The target is a phage gp6-like head-tail connector protein, or possibly one domain of it. The binding site spans several helices and an adjoining loop, and the starting design is a 64-residue minibinder with three helices.

Target sequence: MITIDDVKAYLRIPYADDDTFITSLITAGYDYLRDAVDDFDDIYKANTIFAGKADLWVETMYVPPAYERREGAYDGENEMNYASRAMLTQLQLYKKG

Starting binder sequence: MSKAEFEAYRREVLRRKVEGLADFFRNNPDFAGLSDEEIAEIVINGFFPEEDRAEVREILRELS

A model of the two together, with the target as the first chain:
């Protein structure tokens, strides 16, 4: 699973003030995937390619817009929204076993 | 962690994200019509703040 340190390094957040919020966003991203992908936890444990895609989706496509929207500064890039849905669709094609 | 150590860690994090995003766009059928140059611009402009774009472009060049 991704770490808060990777997220903070990616987003240029050198301070601890938002750590609880960022942790909650990471949790929410994986919870969203658990709801959207049947057998998410089993597939995540068994398939390193799936796990890597899930981690990338949470870190680069879920957390950044959610973090920025709370700060009121998110600009809403169409490429990111389209890419996030395309990757989510790929994740949903994976099957247990 | 020193300033130099933090910057090296941060660059490694950026590199991993750039590699993952480029691979996603290269291998996703919805984006099969994009050239390498188009993928690079989407990654740079869509997923990184302006402050990082020169560094991300450098990373993409190293990966090519």
């Amino acid at each position: 699973m991704i770490t808060i340190d990777d997220v903070k390094a990616y987003l240029r957040i050198p301070y601890a003030d938002d750590d609880t919020f960022i942790t909650s966003l990471i949790t929410a991203g994986y919870d969203y995937l658990r709801d959207a992908v049947d057998d998410f936890d089993d597939i995540y444990k068994a398939n390193t390619i799936f796990a890597g895609k899930a981690d990338l989706w949470v870190e680069t496509m879920y957390v950044p817009p959610a973090y920025e929207r709370r700060e009121g500064a998110y600009d809403g890039e169409n490429e990111m929204n389209y890419a996030s849905r395309a990757m989510l669709t790929q994740l949903q094609l994976y099957k247990k076993g | 962690m020193s300033k130099a150590e933090f910057e090296a860690y941060r660059r490694e994090v950026l590199r991993r994200k750039v590699e993952g995003l480029a691979d996603f766009f290269r291998n996703n059928p919805d984006f099969a019509g994009l050239s390498d140059e188009e993928i690079a611009e989407i990654v740079i402009n869509g997923f990184f703040p302006e402050e990082d774009r020169a560094e991300v472009r450098e990373i993409l060049r190293e990966l090519s």

All structures here are computed, and every outcome is a prediction drawn from a modelled interface, not a measurement. Substitutions are always in the binder. Each variant is compared with the parent sequence, the best design so far, which stays in place unless a replacement is stated.

Problem. Binder loop residue Asp30 grazes target Tyr82 and Ala86. What does glutamate in place of Asp30 do?

Solution. Predicted affinity holds steady. The longer side chain keeps the charge and only brushes target Ala86, apparently adding nothing useful.

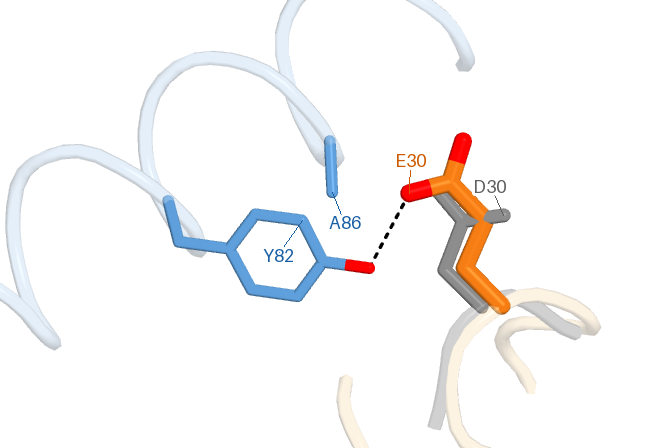
Glutamate in place of Asp30 near target Tyr82 and Ala86, with the old side chain gray, the new one orange and target residues blue. These views use one predicted model apiece and draw its polar contacts as dashes; the text counts only contacts that most of the models share.

Problem. Gly46, in the binder's second helix, scarcely reaches target Met80. What follows from isoleucine in place of Gly46?

Solution. The predicted effect is neutral. Isoleucine rests against target Glu79 and Met80, so there seems to be room, but filling it brings no reward.

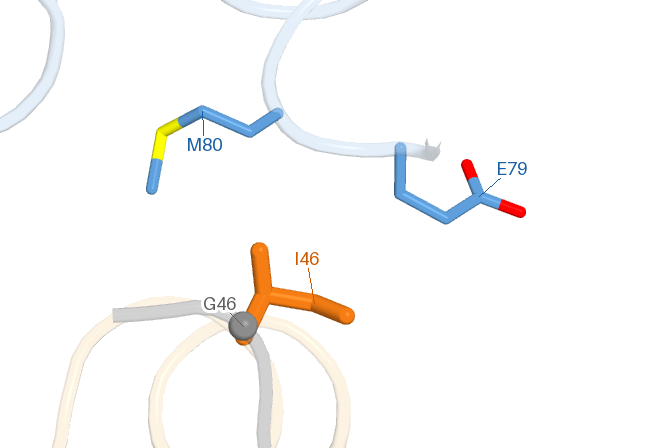
Isoleucine in place of Gly46, with target Glu79 and Met80.

Problem. Gly20, in the binder's first helix, lightly touches target Leu56. How does serine in place of Gly20 fare?

Solution. The modelled interface is essentially unchanged in quality. Serine meets target Leu56, but a small polar group probably offers this hydrophobic neighbour little.

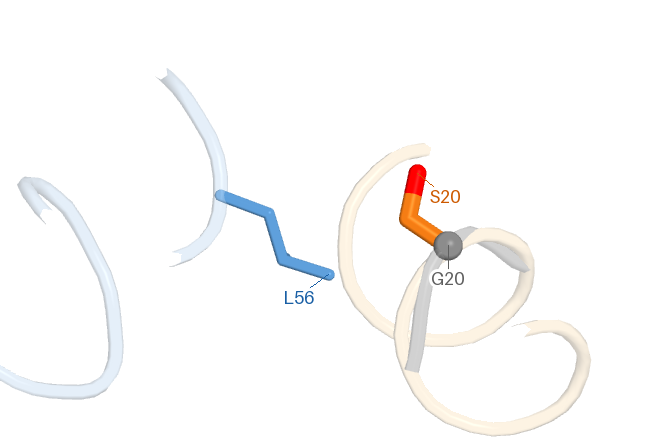
Serine in place of Gly20, with target Leu56.

Problem. A variant has leucine in place of Gly20, tryptophan in place of Asp30 and isoleucine in place of Gly46. The originals skim target Leu56, Tyr82 with Ala86, and Met80, respectively. What happens?

Solution. Predicted affinity falls sharply, and no reliable binding arrangement emerges. Since Ile46 is tolerated alone, crowding at binder position 20 or 30 is plausible, though neither is isolated.

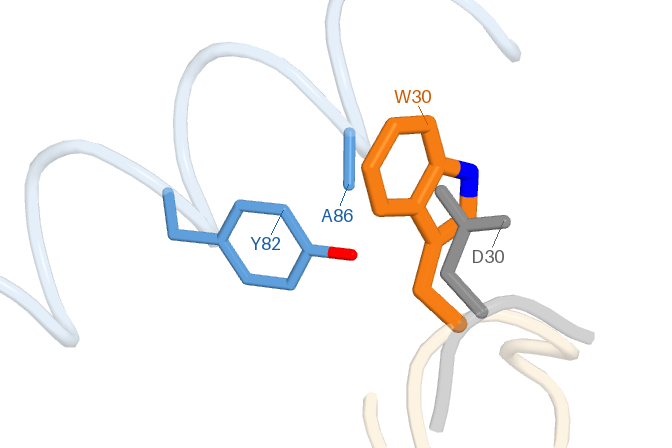
Tryptophan in place of Asp30, overlaid on the parent's pose, with target Tyr82 and Ala86.

Problem. Tyr9, in the binder's first helix, hydrogen-bonds to target Asp6 and lies against Ala9. What about tryptophan in place of Tyr9?

Solution. This is expected to hurt, and the binder's placement becomes uncertain. The larger ring may be unable to present a hydrogen-bond donor to target Asp6 as tyrosine does.

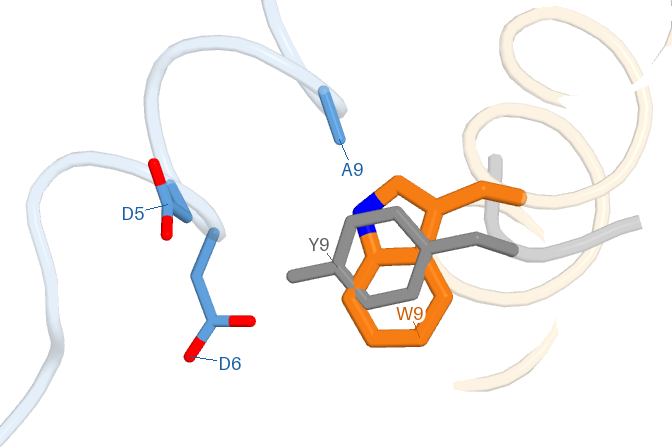
Tryptophan in place of Tyr9, with target Asp5, Asp6 and Ala9.

Problem. Binder Gly20 grazes target Leu56. Binder Phe47, in the second helix, contacts target Met61 and Met80 and makes a backbone hydrogen bond to Tyr10, while binder Asp52, in the third, forms a salt bridge with target Arg12. What comes of histidine in place of Gly20, isoleucine in place of Phe47 and glycine in place of Asp52?

Solution. The modelled interface deteriorates severely, leaving no dependable pose. Added bulk, lost aromatic packing and a missing charge pair could each contribute.

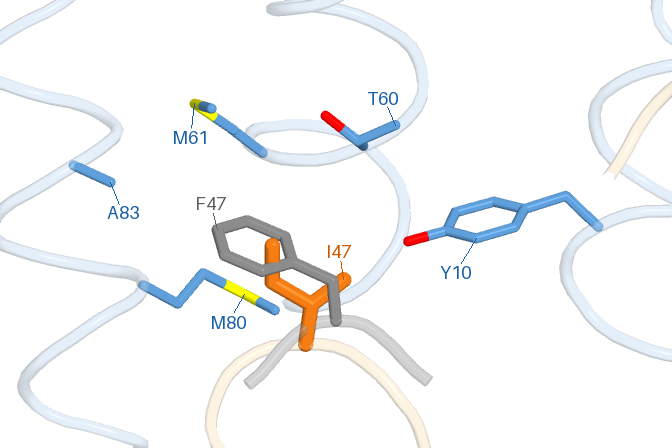
Isoleucine in place of Phe47, overlaid on the parent's pose, with target Tyr10, Thr60, Met61, Met80 and Ala83.

Problem. Binder Tyr9 engages target Asp6 and Ala9, binder Asn28 brushes target Ala86 and Gln90, and binder Glu55 has no lasting contact. How does a variant fare with lysine in place of Tyr9, aspartate in place of Asn28 and aspartate in place of Glu55?

Solution. Predicted affinity stays about level. Lys9 forms a salt bridge with target Asp6 and still touches Ala9, while both aspartates remain peripheral. Unlike tryptophan, flexible lysine may readily take over tyrosine's polar role.

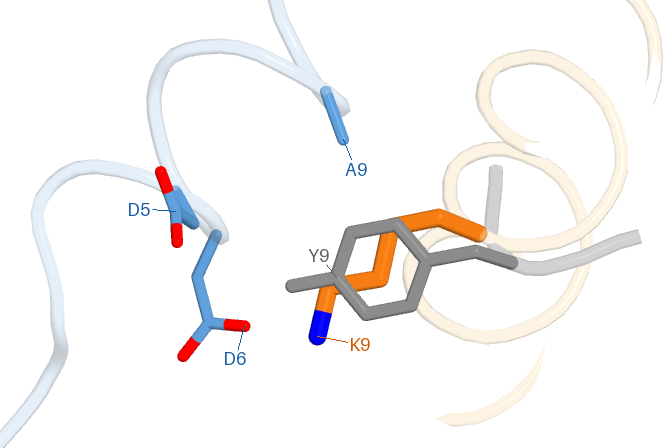
Lysine in place of Tyr9, with target Asp5, Asp6 and Ala9.

Problem. Leu14, in the binder's first helix, just reaches target Tyr10. What does threonine in place of Leu14 do?

Solution. It is expected to make little difference. Threonine makes no steady contact, suggesting a marginal position. Elsewhere, binder Glu51 meets target Arg12, and binder Arg10 loses its hydrogen bond to the target's Ala9 backbone.

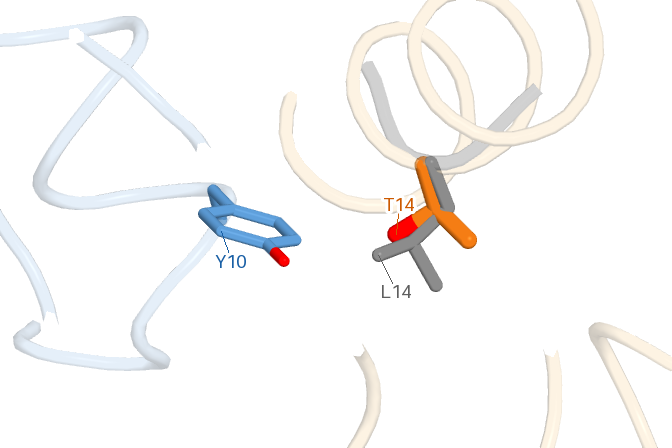
Threonine in place of Leu14, with target Tyr10.

Problem. Lys17, in the binder's first helix, lies against target Glu59 and Thr60 and forms a salt bridge with Glu59. What follows from phenylalanine in place of Lys17?

Solution. The predicted effect is neutral. The ring contacts target Tyr10, Glu59 and Thr60, and binder Leu21 reaches target Thr60. New packing may roughly repay the lost salt bridge.

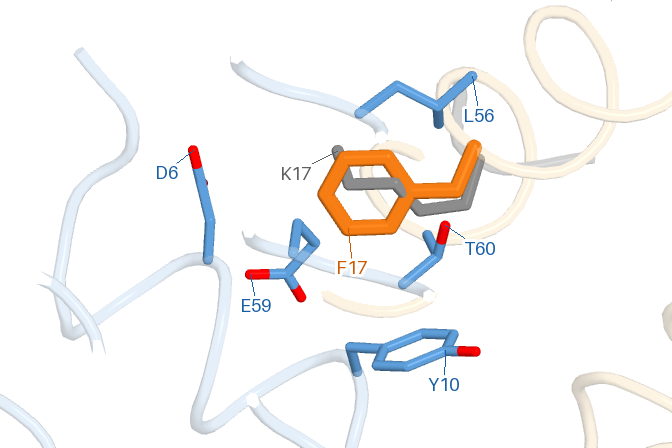
Phenylalanine in place of Lys17, with target Asp6, Tyr10, Leu56, Glu59 and Thr60.

Problem. Arg10, in the binder's first helix, hydrogen-bonds to the target's Ala9 backbone and rests on Ala9 and the like-charged Arg12. What happens with glutamate in place of Arg10?

Solution. Predicted affinity falls, and the model cannot place the binder confidently. Charge alone would favor glutamate, so arginine's length or hydrogen bonding may outweigh the repulsion.

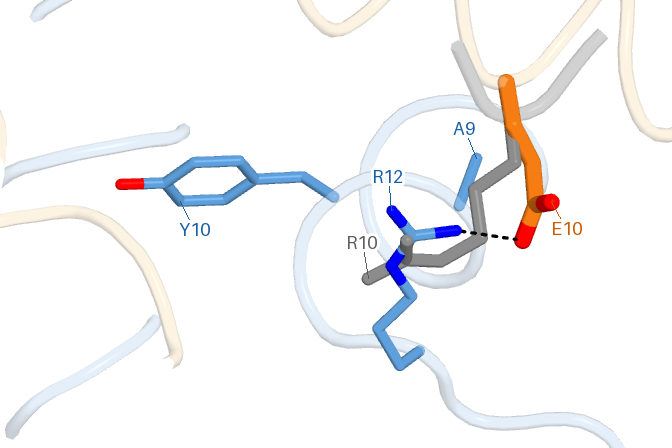
Glutamate in place of Arg10, with target Ala9, Tyr10 and Arg12.

Problem. Binder Lys17 pairs with target Glu59 and touches Thr60. What about leucine in place of Lys17?

Solution. The modelled interface improves greatly, and this variant becomes the parent sequence. Leucine nestles against target Tyr10, Glu59 and Thr60. Binder Leu21 reaches target Thr60, and binder Arg16 takes up the salt bridge with target Glu59, although binder Val13 loses contacts. Phenylalanine touches the same residues without that replacement bridge, so compact leucine may supply hydrophobic packing while letting its neighbour satisfy the charge.

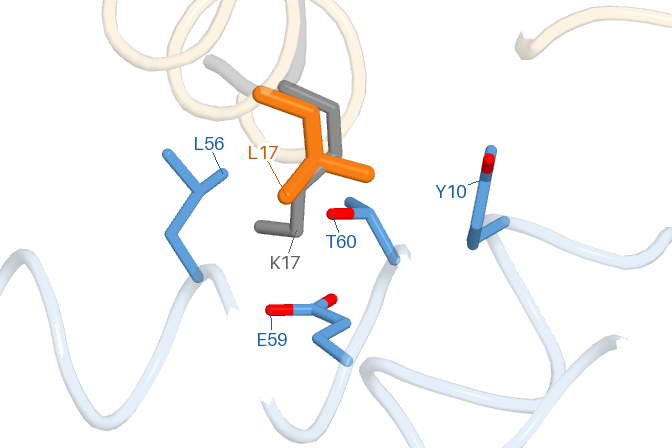
Leucine in place of Lys17, with target Tyr10, Leu56, Glu59 and Thr60.

Problem. Binder Leu14 grazes target Tyr10, binder Asp30 grazes target Ala86, and binder loop residue Pro49 has no steady contact. What comes of asparagine in place of Leu14, glutamate in place of Asp30 and lysine in place of Pro49?

Solution. Predicted affinity rises, and the new parent sequence carries all three alongside Leu17. Glu30 hydrogen-bonds to target Tyr82 and rests on Ala86, Lys49 forms a salt bridge with target Glu68, and Asn14 stays marginal. Binder Phe6 also gains contact with target Ala9 and Pro14. The new polar pairs may explain the gain, but none is isolated, and Glu30 alone is neutral in the starting design.

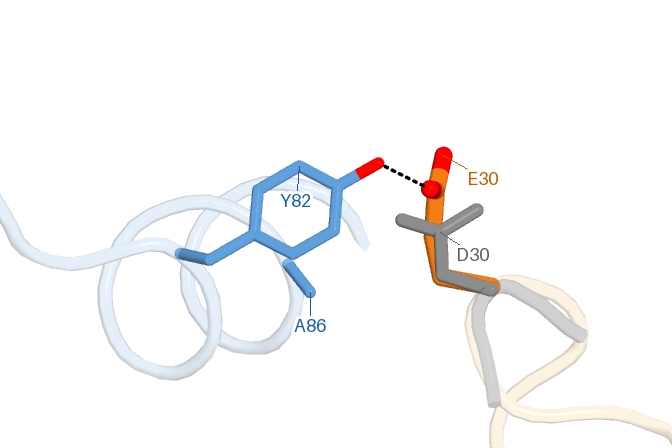
Glutamate in place of Asp30, with target Tyr82 and Ala86.

Problem. Binder Glu7 makes no lasting contact, binder Phe47 now rests on target Thr60 and Met61, and binder Lys49 pairs with target Glu68. How does a variant fare with serine in place of Glu7, methionine in place of Phe47 and arginine in place of Lys49?

Solution. The predicted effect is strongly negative. Ser7 remains uninvolved, and Arg49 keeps the salt bridge while adding contacts with target Leu11 and Arg12. Met47 keeps the backbone hydrogen bond to target Tyr10 but trades Thr60 for Met80, and binder Leu21 also leaves target Thr60. Losing the ring may loosen this patch, though the cause is not isolated.

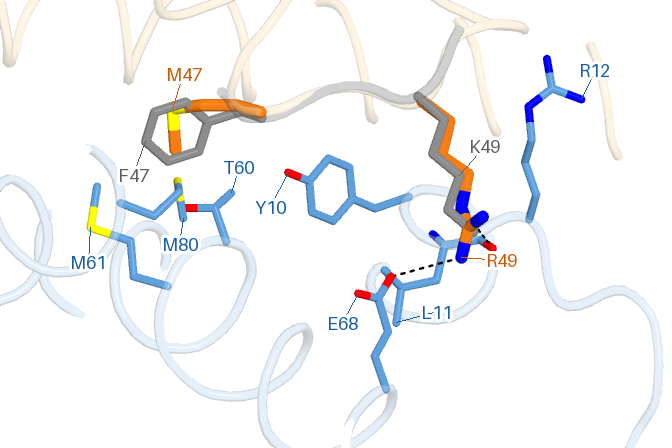
Methionine in place of Phe47 and arginine in place of Lys49, with target Tyr10, Leu11, Arg12, Thr60, Met61, Glu68 and Met80.

Problem. Binder Arg10 now lies against target Ala9 and Arg12 without its hydrogen bond. What does phenylalanine in place of Arg10 do?

Solution. Predicted affinity drops steeply. The ring touches the same two residues, but binder Phe6 loses target Ala9 and Pro14, and binder Glu51 loses target Arg12. A rigid ring may disturb its neighbours' fit.

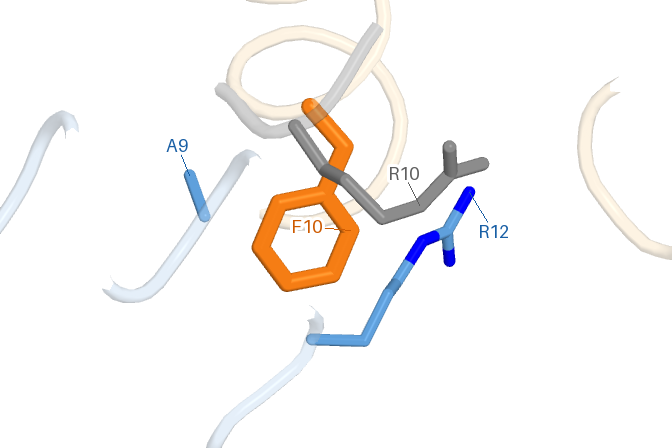
Phenylalanine in place of Arg10, with target Ala9 and Arg12.

Problem. Binder Arg10 touches target Ala9 and Arg12, binder Glu30 hydrogen-bonds to target Tyr82, and binder Asp52 pairs with target Arg12. What follows from asparagine in place of Arg10, lysine in place of Glu30 and asparagine in place of Asp52?

Solution. Together they are expected to hurt badly, and no trustworthy pose remains. Shortening one side chain, reversing a charge and neutralizing another probably disrupts several contacts, in unknown proportions.

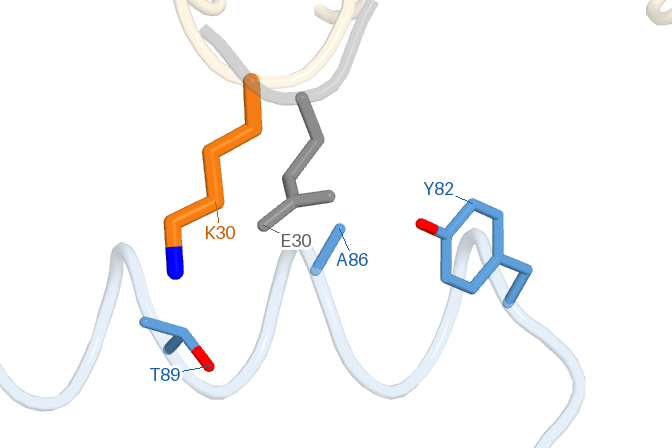
Lysine in place of Glu30, overlaid on the parent's pose, with target Tyr82, Ala86 and Thr89.

Problem. Binder Arg10 rests on target Ala9 and Arg12. What about tyrosine in place of Arg10?

Solution. The modelled interface deteriorates markedly. Tyrosine keeps both contacts, but binder Phe6 and Glu51 suffer the same losses as with phenylalanine. The hydroxyl apparently cannot make up for a ring's unsuitable shape.

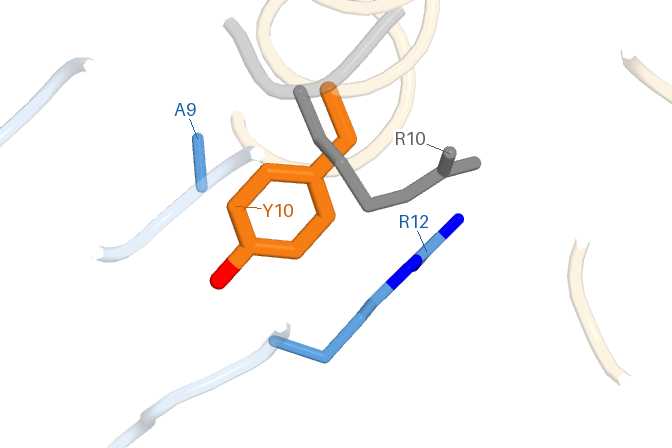
Tyrosine in place of Arg10, with target Ala9 and Arg12.

Problem. Binder Glu7 has no steady contact, binder Leu21 sits against target Leu56 and Thr60, and binder Glu51 touches target Arg12. What happens with asparagine in place of Glu7, tyrosine in place of Leu21 and aspartate in place of Glu51?

Solution. Predicted affinity falls a long way. Tyr21 adds contact with target Met61 and a hydrogen bond to Thr60, but binder Phe24 and Phe25 lose target Met61 and Ala83, respectively. Neither Asn7 nor Asp51 engages the target. The larger ring may displace neighbouring packing, and the shorter acid could also contribute.

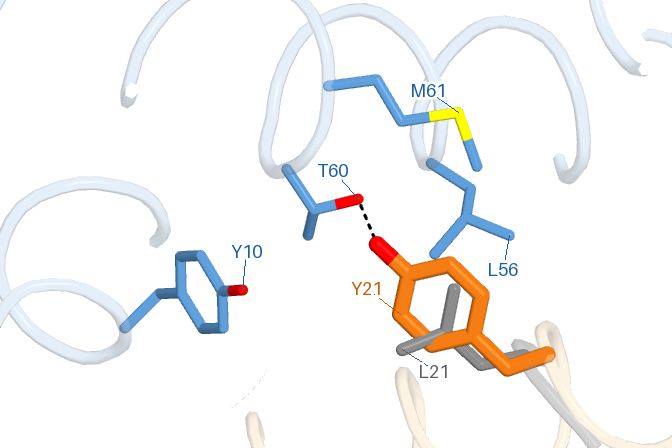
Tyrosine in place of Leu21, with target Tyr10, Leu56, Thr60 and Met61.

Problem. Binder Phe6 covers target Lys8, Ala9, Arg12 and Pro14, binder Leu21 contacts target Leu56 and Thr60, and binder Asp52 pairs with target Arg12. What comes of aspartate in place of Phe6, threonine in place of Leu21 and glycine in place of Asp52?

Solution. The predicted effect is heavily negative, with no convincing placement of the binder. Removing two hydrophobic side chains and a salt bridge likely weakens several anchors together.

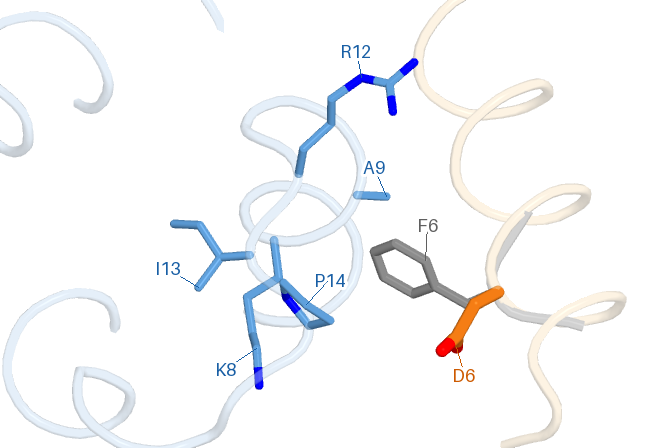
Aspartate in place of Phe6, overlaid on the parent's pose, with target Lys8, Ala9, Arg12, Ile13 and Pro14.

Problem. Binder Val13 touches target Ala9 and Tyr10, binder Arg16 bridges target Asp6 and Glu59, and binder Phe47 rests on target Thr60 and Met61. How does a variant fare with isoleucine in place of Val13, lysine in place of Arg16 and leucine in place of Phe47?

Solution. The modelled interface deteriorates substantially. Binder Ile13 trades target Tyr10 for Asp6, Lys16 holds neither salt bridge, and Leu47 trades target Thr60 for Met80. Arginine's broad charged group may be needed to span both acids, but the packing changes could matter as much.

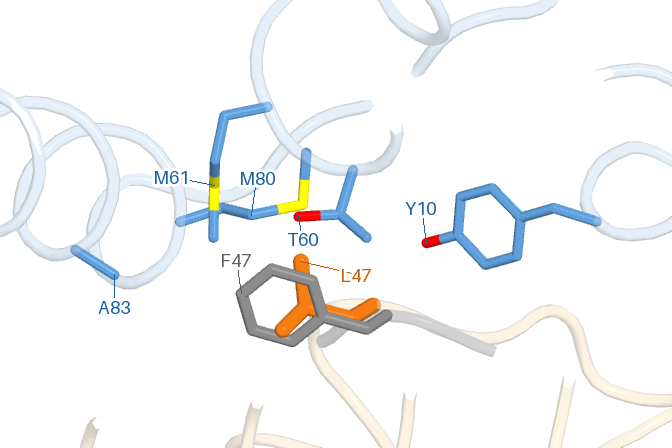
Leucine in place of Phe47, with target Tyr10, Thr60, Met61, Met80 and Ala83.

The best design overall has asparagine in place of Leu14, leucine in place of Lys17, glutamate in place of Asp30 and lysine in place of Pro49. Its interface is confidently modelled, and its predicted affinity is far above that of the start.

Final binder sequence: MSKAEFEAYRREVNRRLVEGLADFFRNNPEFAGLSDEEIAEIVINGFFKEEDRAEVREILRELS

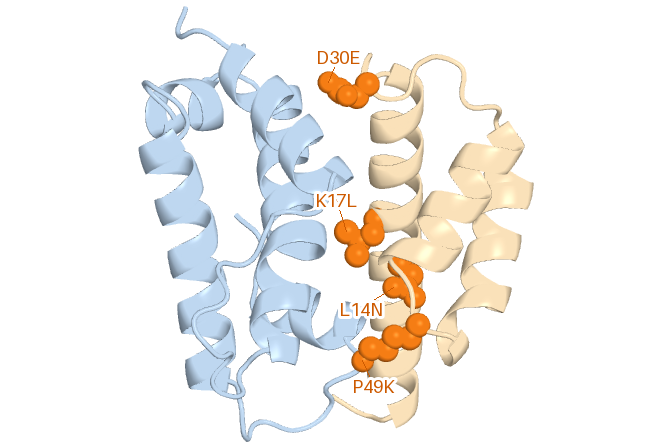
The final complex, with the target pale blue, the binder pale orange and side chains that differ from the start as orange spheres.

For this target, the predictions favor well-fitted hydrophobic packing bordered by polar pairs. The clearest preference is leucine at binder position 17, against target Tyr10, Glu59 and Thr60. Binder Leu21, Phe24, Phe25, Phe31, Phe47 and Phe48 continue the packing across target Tyr10, Leu56, Met61 and the helix bearing Ala83 and Ala86. Binder Phe6 and Arg10 cover the region around target Ala9 and Arg12.

Around this core, the favored design offers binder Arg16 to target Asp6 and Glu59, a donor at position 9 to Asp6, Lys49 to Glu68, Asp52 to Arg12 and Glu30 to Tyr82. Much of that evidence comes from modelled contacts and combined substitutions.

The predictions argue against tryptophan at binder position 9 and against glutamate or aromatic rings at position 10. More tentatively, they discourage bulk at position 20 and replacing Leu21, Phe47 or Asp52. Extra contacts alone are not expected to help, especially when neighbouring side chains lose theirs.